# What a Nanobody Needs to Hold a DUF2218 Domain

The target is a DUF2218 domain-containing protein from Gammaproteobacteria, possibly just one domain of it: MKTLKAHVSTPHGERYIARLCRHFSHKIPATWEGTRGEIHFDMGTCKLEANETALLLRAEAENGENVQTVADVTGSHLERFAAGGREGEKLTVAWAP

The binder is a nanobody, numbered sequentially along its chain, and the first reference is this sequence: QVQLVESGGGSVQAGGSLRLSCAASGYTLDIFAMGWFRQAPGKEREGVAALRVYGGRTYYADSVKGRFTVSLDNAKNTVYLQMNSLKPEDTALYYCAASDRYTSRYYDPSAYDYWGQGTQVTVSA

Modelled complex:
Amino acid sequence: MKTLKAHVSTPHGERYIARLCRHFSHKIPATWEGTRGEIHFDMGTCKLEANETALLLRAEAENGENVQTVADVTGSHLERFAAGGREGEKLTVAWAP
Amino acid sequence: QVQLVESGGGSVQAGGSLRLSCAASGYTLDIFAMGWFRQAPGKEREGVAALRVYGGRTYYADSVKGRFTVSLDNAKNTVYLQMNSLKPEDTALYYCAASDRYTSRYYDPSAYDYWGQGTQVTVSA
């Protein structure tokens, strides 16, 4: 099991969780409630948790290539939704082990 | 709906180079992967090279590794296949394909839902 984590400073984490999980739920299993969410890609899982100041992301997969795929897809969607949504926020999602 | 149009095919002598282009249009925002496939007469369509749009990772069949390079120009929504050191065995109809499914099956034609019309590459000895 390989893991990548990201800490994204934002007061809008709960909104982003709902937006990300709703978007992905059209194609793959994704669930969310309140400050928590999970997205189940074919090659791995992204877990999401928000508090008042941050959105925390955890990508998990069997190997390094798959965990990087989960991280890249989730991070790019978050950055796109933040920039193009009503928040108008430029986020940079940085992943670390 | 995604439309793919290939160009750049042609005839070259062995050892030569060609660059294939694939212009994507339509609803391209959710494309996960772009791939190049080829089919020679009497053979099955086979994966040649692919690019994962998120993160830009590339994948190559063993028969072309070191000779072919796949790349993406996001500004033009165009994927390229640079083919160097061409061999007669590379002669085939080359197809561009795209997938909006989250899959690791980069060489599997069934993972791709959008296809171009194909462009012929002929390599003479």

Structures and effects alike are computed: each effect comes from how a structure prediction model scores the interface, and no experiment has confirmed any of them.

## 1. Tyr54His + Gly55Ser

Any predicted binding penalty from Tyr54His + Gly55Ser?

Yes, a large one, so the reference stays as it is. Both residues sit in the binder's CDR2 loop. In the reference, Tyr54 lies against the target's Asp72, Val73, Ser76 and His77, while Gly55 only grazes Asp72. With both mutations, the model finds no placement it trusts, so no new contacts can be read. The pair changes together, and neither mutation can be singled out.

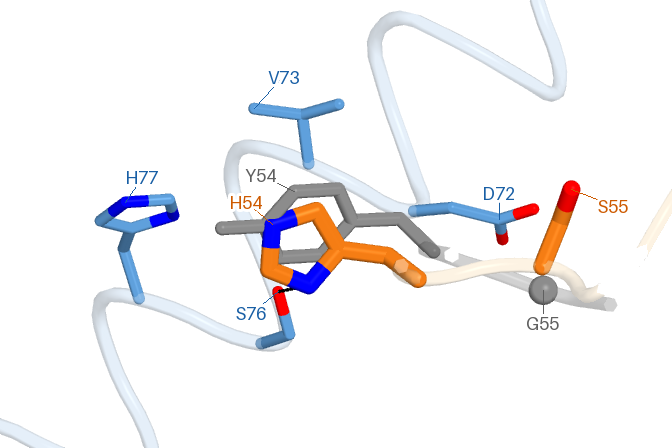
Close-up of Tyr54His + Gly55Ser beside target residues Asp72, Val73, Ser76 and His77, with the old side chains gray, the new ones orange and the target blue. Only one of the repeated predictions is pictured each time, with dashes for its possible hydrogen bonds; the text counts only contacts that most of the models share.

## 2. Tyr54Ala + Asp100Gly + Tyr102Trp

Would you expect Tyr54Ala + Asp100Gly + Tyr102Trp to loosen this binder's hold on the target?

Yes, the predicted hold loosens greatly, and the reference is kept. Tyr54 again loses its place in CDR2. The other two mutations are in CDR3, where the backbone of Asp100 hydrogen-bonds to the target's Lys27 and Tyr102 nestles among Phe24, Ile28, Phe41 and Val73. The variant has no reliable predicted pose. Ala54 offers far less surface than tyrosine, which may contribute, but three simultaneous mutations leave the cause open.

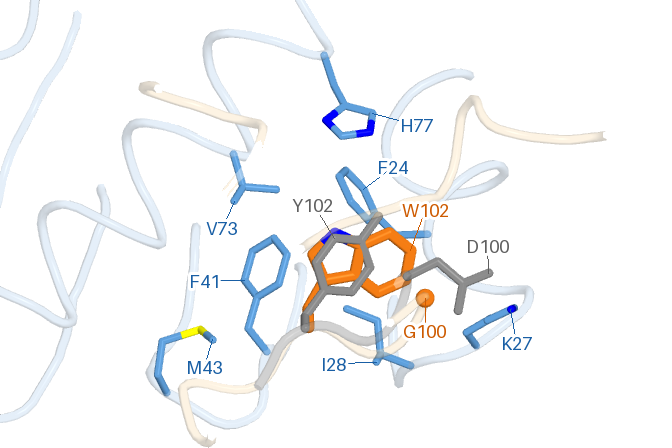
Close-up of Tyr102Trp and Asp100Gly with target residues Phe24, Lys27, Ile28, Phe41, Met43, Val73 and His77.

## 3. Tyr54Gln

True or false: the Tyr54Gln variant is predicted to bind the target less tightly than the reference does.

False; it is predicted to bind more tightly, by a plain margin, and becomes the new reference. The gain comes despite a smaller footprint: Tyr54 touches the target's Asp72, Val73, Ser76 and His77, whereas Gln54 keeps only Asp72 and Val73. The contacts therefore don't explain the improvement. They do show that a longer contact list is no guarantee of a better prediction.

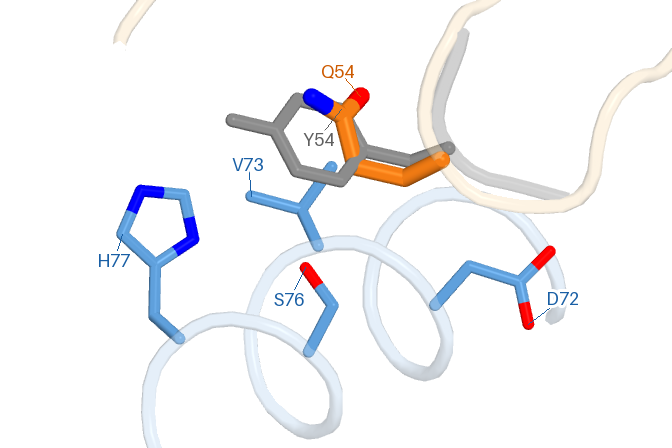
Close-up of Tyr54Gln with target residues Asp72, Val73, Ser76 and His77.

## 4. Tyr102Arg

A short answer for a report, please: what is the expected effect of Tyr102Arg on binding?

Expected to diminish binding, and by a lot; the reference, now carrying Gln54, is unchanged. Tyr102 in CDR3 rests against the target's Phe24, Ile28, Phe41 and Val73, a largely greasy patch. Arg102 leaves the model without a dependable pose. A likely reason is that arginine brings a positive charge and no aromatic ring to a surface that suits a ring.

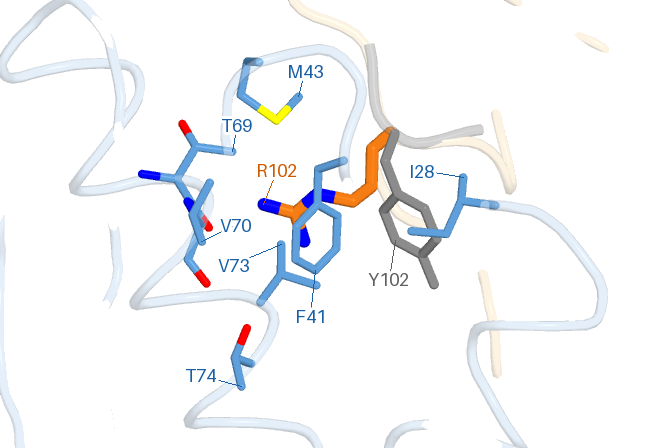
Close-up of Tyr102Arg, laid onto the earlier design's pose, with target residues Ile28, Phe41, Met43, Thr69, Val70, Val73 and Thr74.

## 5. Asp30Ser + Gln54Val

Any predicted binding penalty from Asp30Ser + Gln54Val?

Yes, a heavy one, and the reference stands. Asp30, in CDR1, forms a salt bridge with the target's Arg80; Gln54 lies against Asp72 and Val73. The variant's placement is too uncertain to show what replaces those contacts. Serine has no charge with which to keep the salt bridge, a plausible part of the loss, but the effect of Gln54Val is not separated from it.

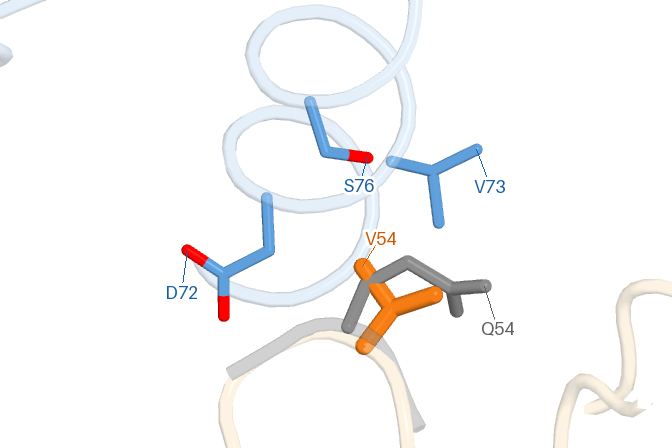
Close-up of Gln54Val with target residues Asp72, Val73 and Ser76.

## 6. Tyr102Trp

Would you expect Tyr102Trp, on its own, to loosen this binder's hold on the target?

Yes, it is predicted to loosen it greatly, so Tyr102 stays in the reference. This is the CDR3 tyrosine set among the target's Phe24, Ile28, Phe41 and Val73. Tryptophan is also aromatic, yet the model again cannot settle on a pose. Its larger size may be the problem. This single mutation is enough to cause a collapse, although that doesn't clear the two mutations that accompanied it earlier.

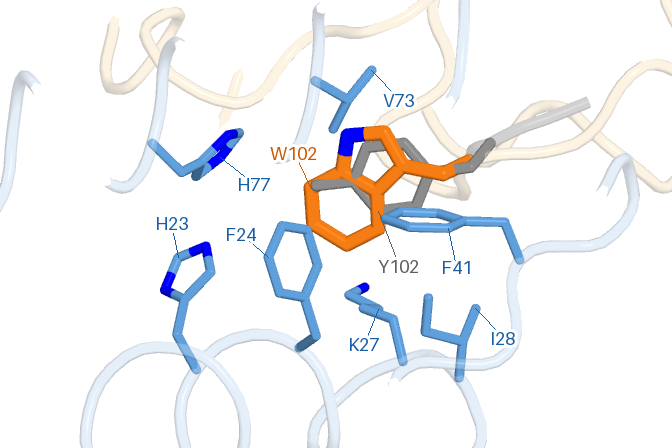
Close-up of Tyr102Trp with target residues His23, Phe24, Lys27, Ile28, Phe41, Val73 and His77.

## 7. Arg57Lys + Ser104Thr

True or false: the Arg57Lys + Ser104Thr variant is predicted to bind the target less tightly than the reference does.

False; the prediction is plainly tighter binding, and both mutations join the reference. In CDR2, Arg57 has a salt bridge with the target's Glu65, but Lys57 makes only slight contact there. In CDR3, Ser104 just brushes Met43 and Asn66, while Thr104 settles against Met43. Threonine's extra methyl group may help it meet that side chain. The mutations arrive together, so the credit cannot be divided.

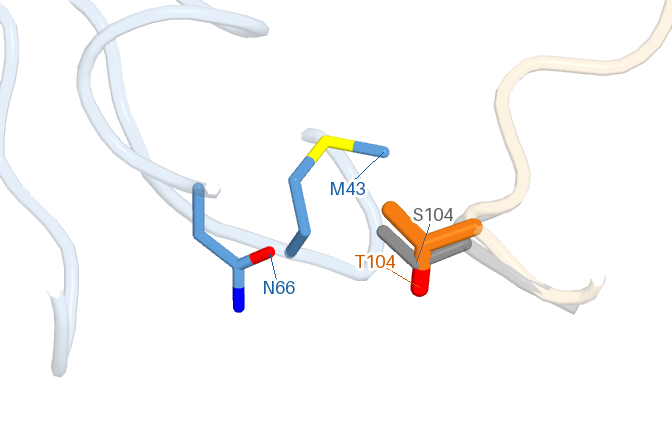
Close-up of Ser104Thr with target residues Met43 and Asn66.

## 8. Leu29Gln + Thr103Phe + Tyr107Leu

A short answer again, if you would be so kind: what is the expected effect of Leu29Gln + Thr103Phe + Tyr107Leu on binding?

Expected to enhance binding, plainly; all three mutations are carried forward. Yet their own contacts hardly move. Residue 29 in CDR1 stays at the fringe of the target's Arg80, residue 103 in CDR3 stays at the fringe of Met43, and residue 107, also in CDR3, has no lasting contact before or after. The visible gain is at unchanged Tyr102, which now touches Lys27 and hydrogen-bonds to it. Which mutation brings this about is unclear.

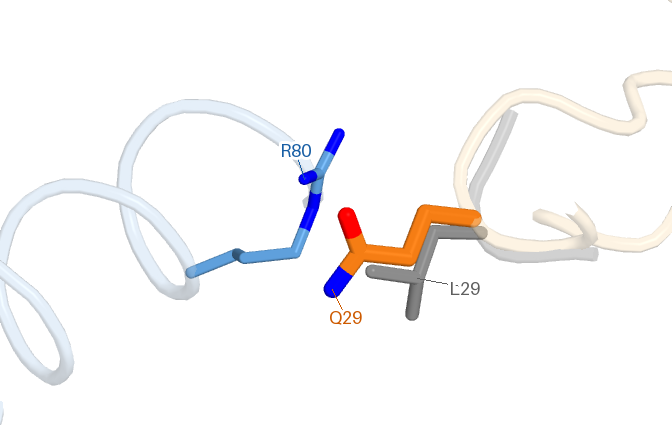
Close-up of Leu29Gln with target residue Arg80.

## 9. Asp30Glu + Phe32Leu + Arg52Ile

Any predicted binding penalty from Asp30Glu + Phe32Leu + Arg52Ile?

Yes, a severe one, and the reference remains. In CDR1, Asp30 pairs with the target's Arg80 and Phe32 covers Thr69 and Val73. In CDR2, Arg52 contacts and hydrogen-bonds to Thr69 and forms a salt bridge with Asp72. No trustworthy pose survives. Isoleucine cannot keep arginine's charge pairing, which probably hurts, but the three mutations are not tested apart here.

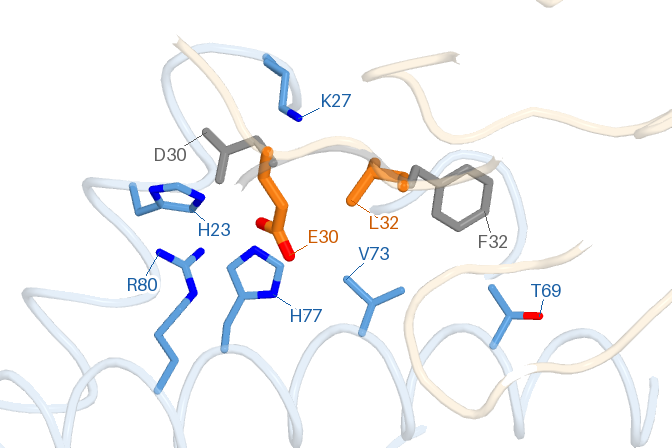
Close-up of Asp30Glu and Phe32Leu, laid onto the earlier design's pose, with target residues His23, Lys27, Thr69, Val73, His77 and Arg80.

## 10. Gln54Lys

Would you expect Gln54Lys to loosen this binder's hold on the target?

Yes, the predicted loosening is large, and Gln54 is retained. In the current reference, this CDR2 glutamine touches the target's Asp72, Val73 and Ser76. A positive lysine near negative Asp72 might look attractive on paper, but the model gives no firm placement for it. The contacts don't say why; the lesson is that one nearby opposite charge doesn't ensure a good fit.

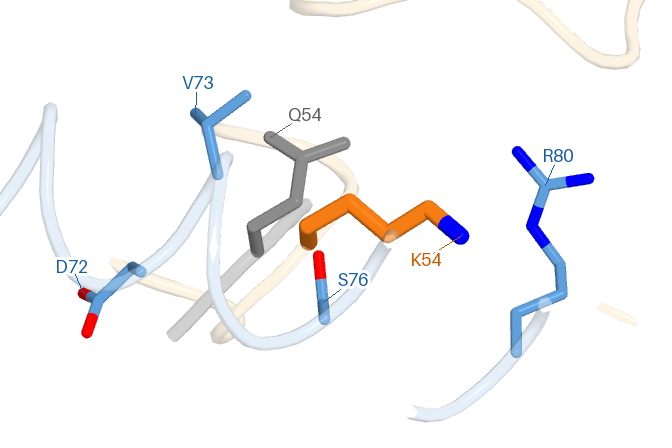
Close-up of Gln54Lys with target residues Asp72, Val73, Ser76 and Arg80.

## 11. Tyr102Trp + Phe103Met + Tyr106Ser

True or false: the Tyr102Trp + Phe103Met + Tyr106Ser variant is predicted to bind the target less tightly than the reference does.

True; it is predicted to bind far less tightly, and the reference holds. All three positions are in CDR3. Tyr102 does most of the work, touching Phe24, Lys27, Ile28, Phe41 and Val73 and hydrogen-bonding to Lys27. Phe103 and Tyr106 have only marginal contact, with Met43 and Thr69. The pose is lost, as it is with Tyr102Trp alone in the earlier reference, so that mutation is a strong suspect, though not isolated here.

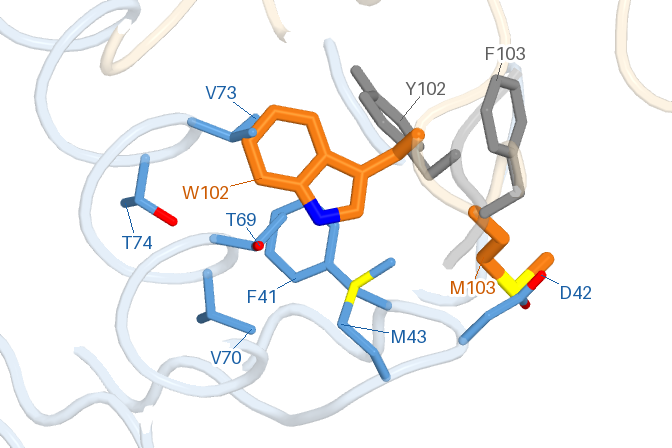
Close-up of Tyr102Trp and Phe103Met, laid onto the earlier design's pose, with target residues Phe41, Asp42, Met43, Thr69, Val70, Val73 and Thr74.

## 12. Tyr59Asp + Asp100Gly

The short answer, please: what is the expected effect of Tyr59Asp + Asp100Gly on binding?

Expected to diminish binding greatly; neither mutation is kept. Tyr59 in CDR2 hydrogen-bonds to the target's Glu65, while Asp59 has no steady contact, perhaps because two negative charges repel. Gly100 keeps the backbone hydrogen bond to Lys27. The whole pose shifts, however: Asp30 trades its Arg80 salt bridge for contacts with Lys27, Phe32 leaves Thr69, and Arg52 loses its hydrogen bond there. Thr104 moves against Glu65, which doesn't rescue the prediction.

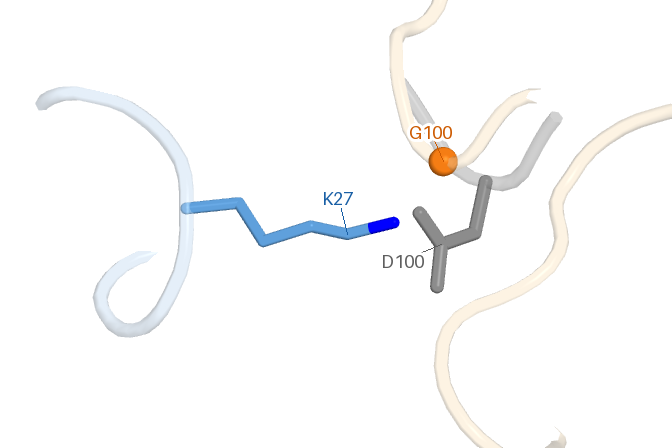
Close-up of Asp100Gly with target residue Lys27.

## 13. Tyr59Arg

Any predicted binding penalty from Tyr59Arg?

Yes, a large one, and Tyr59 stays. The contact itself looks respectable: the tyrosine's hydrogen bond to the target's Glu65 gives way to a salt bridge from Arg59. So the listed contacts don't explain the drop. One possibility is that this spot needs tyrosine's aromatic ring, which arginine lacks.

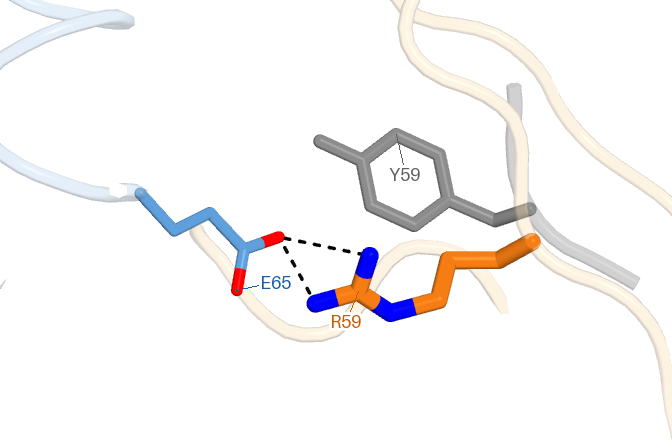
Close-up of Tyr59Arg with target residue Glu65.

## 14. Arg52Ser + Tyr102Leu

Would you expect Arg52Ser + Tyr102Leu to loosen this binder's hold on the target?

Yes, very much so in the prediction, and the reference is unchanged. Arg52 holds the target's Thr69 and Asp72 from CDR2; Tyr102 holds Phe24, Lys27, Ile28, Phe41 and Val73 from CDR3. The model offers no credible pose for the variant. Serine lacks arginine's charge and leucine lacks tyrosine's ring and hydroxyl, so either loss could matter; their shares are unknown.

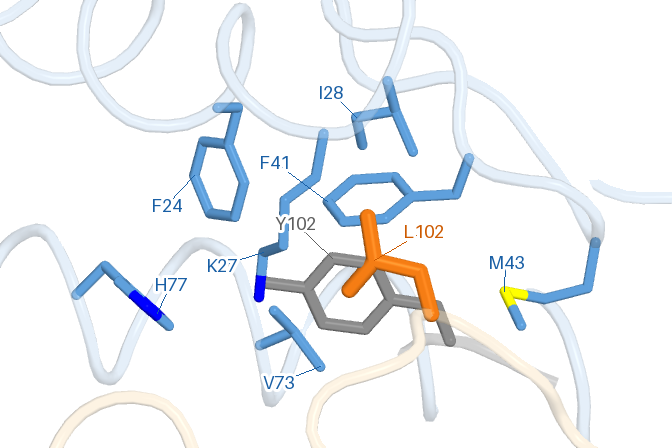
Close-up of Tyr102Leu, laid onto the earlier design's pose, with target residues Phe24, Lys27, Ile28, Phe41, Met43, Val73 and His77.

## 15. Gln54Tyr

True or false: the Gln54Tyr variant is predicted to bind the target less tightly than the reference does.

False; predicted binding is roughly equal, and the reference keeps Gln54. Tyr54 retains the contacts with the target's Asp72, Val73 and Ser76 and adds His77. Nearby, Gln29 gains contact with Arg80, including a backbone hydrogen bond. These extras bring no predicted gain. The original tyrosine now matches glutamine, so the earlier advantage of Gln54 seems to depend on the surrounding sequence.

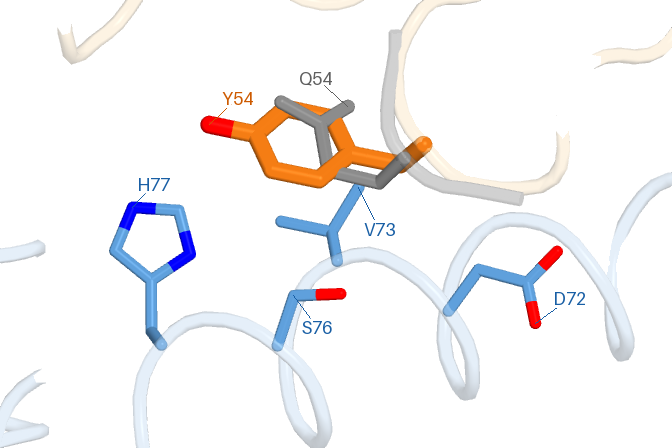
Close-up of Gln54Tyr with target residues Asp72, Val73, Ser76 and His77.

## 16. Phe32Val

One more short answer, if you would: what is the expected effect of Phe32Val on binding?

Expected to diminish binding, by a wide margin; Phe32 stays. This CDR1 phenylalanine covers the target's Thr69 and Val73, while Val32 merely skims Lys27. The pose shifts, Asp30 swaps Arg80 for Lys27, and Arg52 lets go of Thr69. Gln54 reaches His77, but that is little compensation. Valine is smaller and has no ring, so it probably fills the site poorly.

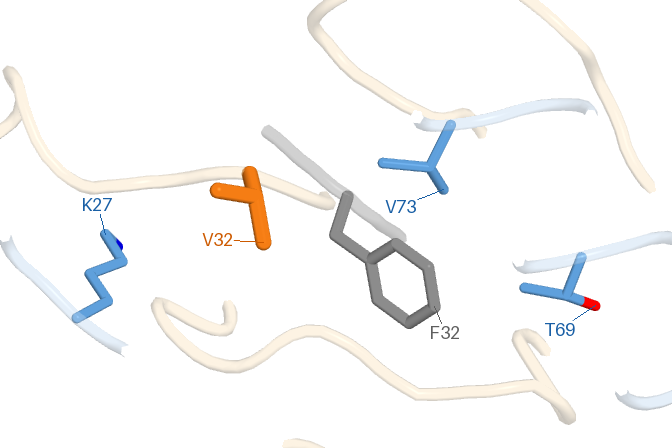
Close-up of Phe32Val with target residues Lys27, Thr69 and Val73.

## The best design and what this target wants

The last reference is the best design overall, predicted to bind far better than the starting nanobody. It carries Leu29Gln, Tyr54Gln, Arg57Lys, Thr103Phe, Ser104Thr and Tyr107Leu: QVQLVESGGGSVQAGGSLRLSCAASGYTQDIFAMGWFRQAPGKEREGVAALRVQGGKTYYADSVKGRFTVSLDNAKNTVYLQMNSLKPEDTALYYCAASDRYFTRYLDPSAYDYWGQGTQVTVSA

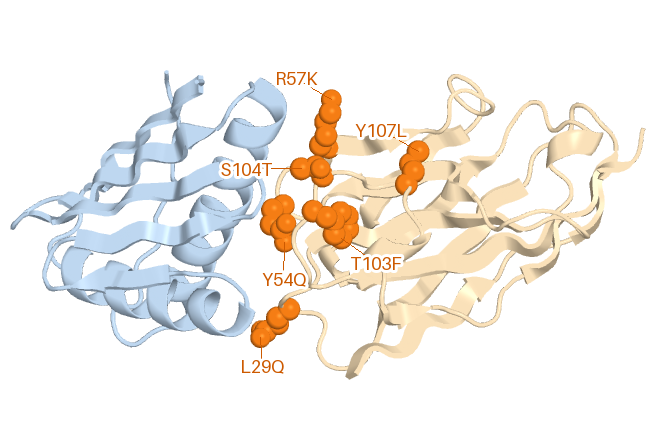
The whole final complex, with the target pale blue, the binder pale orange and the side chains that differ from the start shown as orange spheres.

The predictions favor an aromatic side chain of the right size at two binder positions. Tyr102 should stay tyrosine: tryptophan and arginine each fail alone, and leucine fails alongside another mutation. Phe32 should stay phenylalanine, since valine alone shifts the pose. Tyr59 also looks needed, because even an arginine that pairs with the target's Glu65 does badly.

Charge matters too, with more doubt. Keeping Asp30 opposite the target's Arg80, and Arg52 beside Thr69 and Asp72, is the cautious choice, but neither was ever changed alone. At position 100, the backbone makes the bond to Lys27, and glycine can preserve it; whether glycine is harmless remains unknown.

Position 54 accepts glutamine or tyrosine but not lysine; histidine, alanine and valine fail only in company, so their own effects are uncertain. Thr104 against Met43 belongs to a favorable pair. Above all, avoid trading away the central aromatic residues for a new charge, and don't judge a mutation by its contact count alone.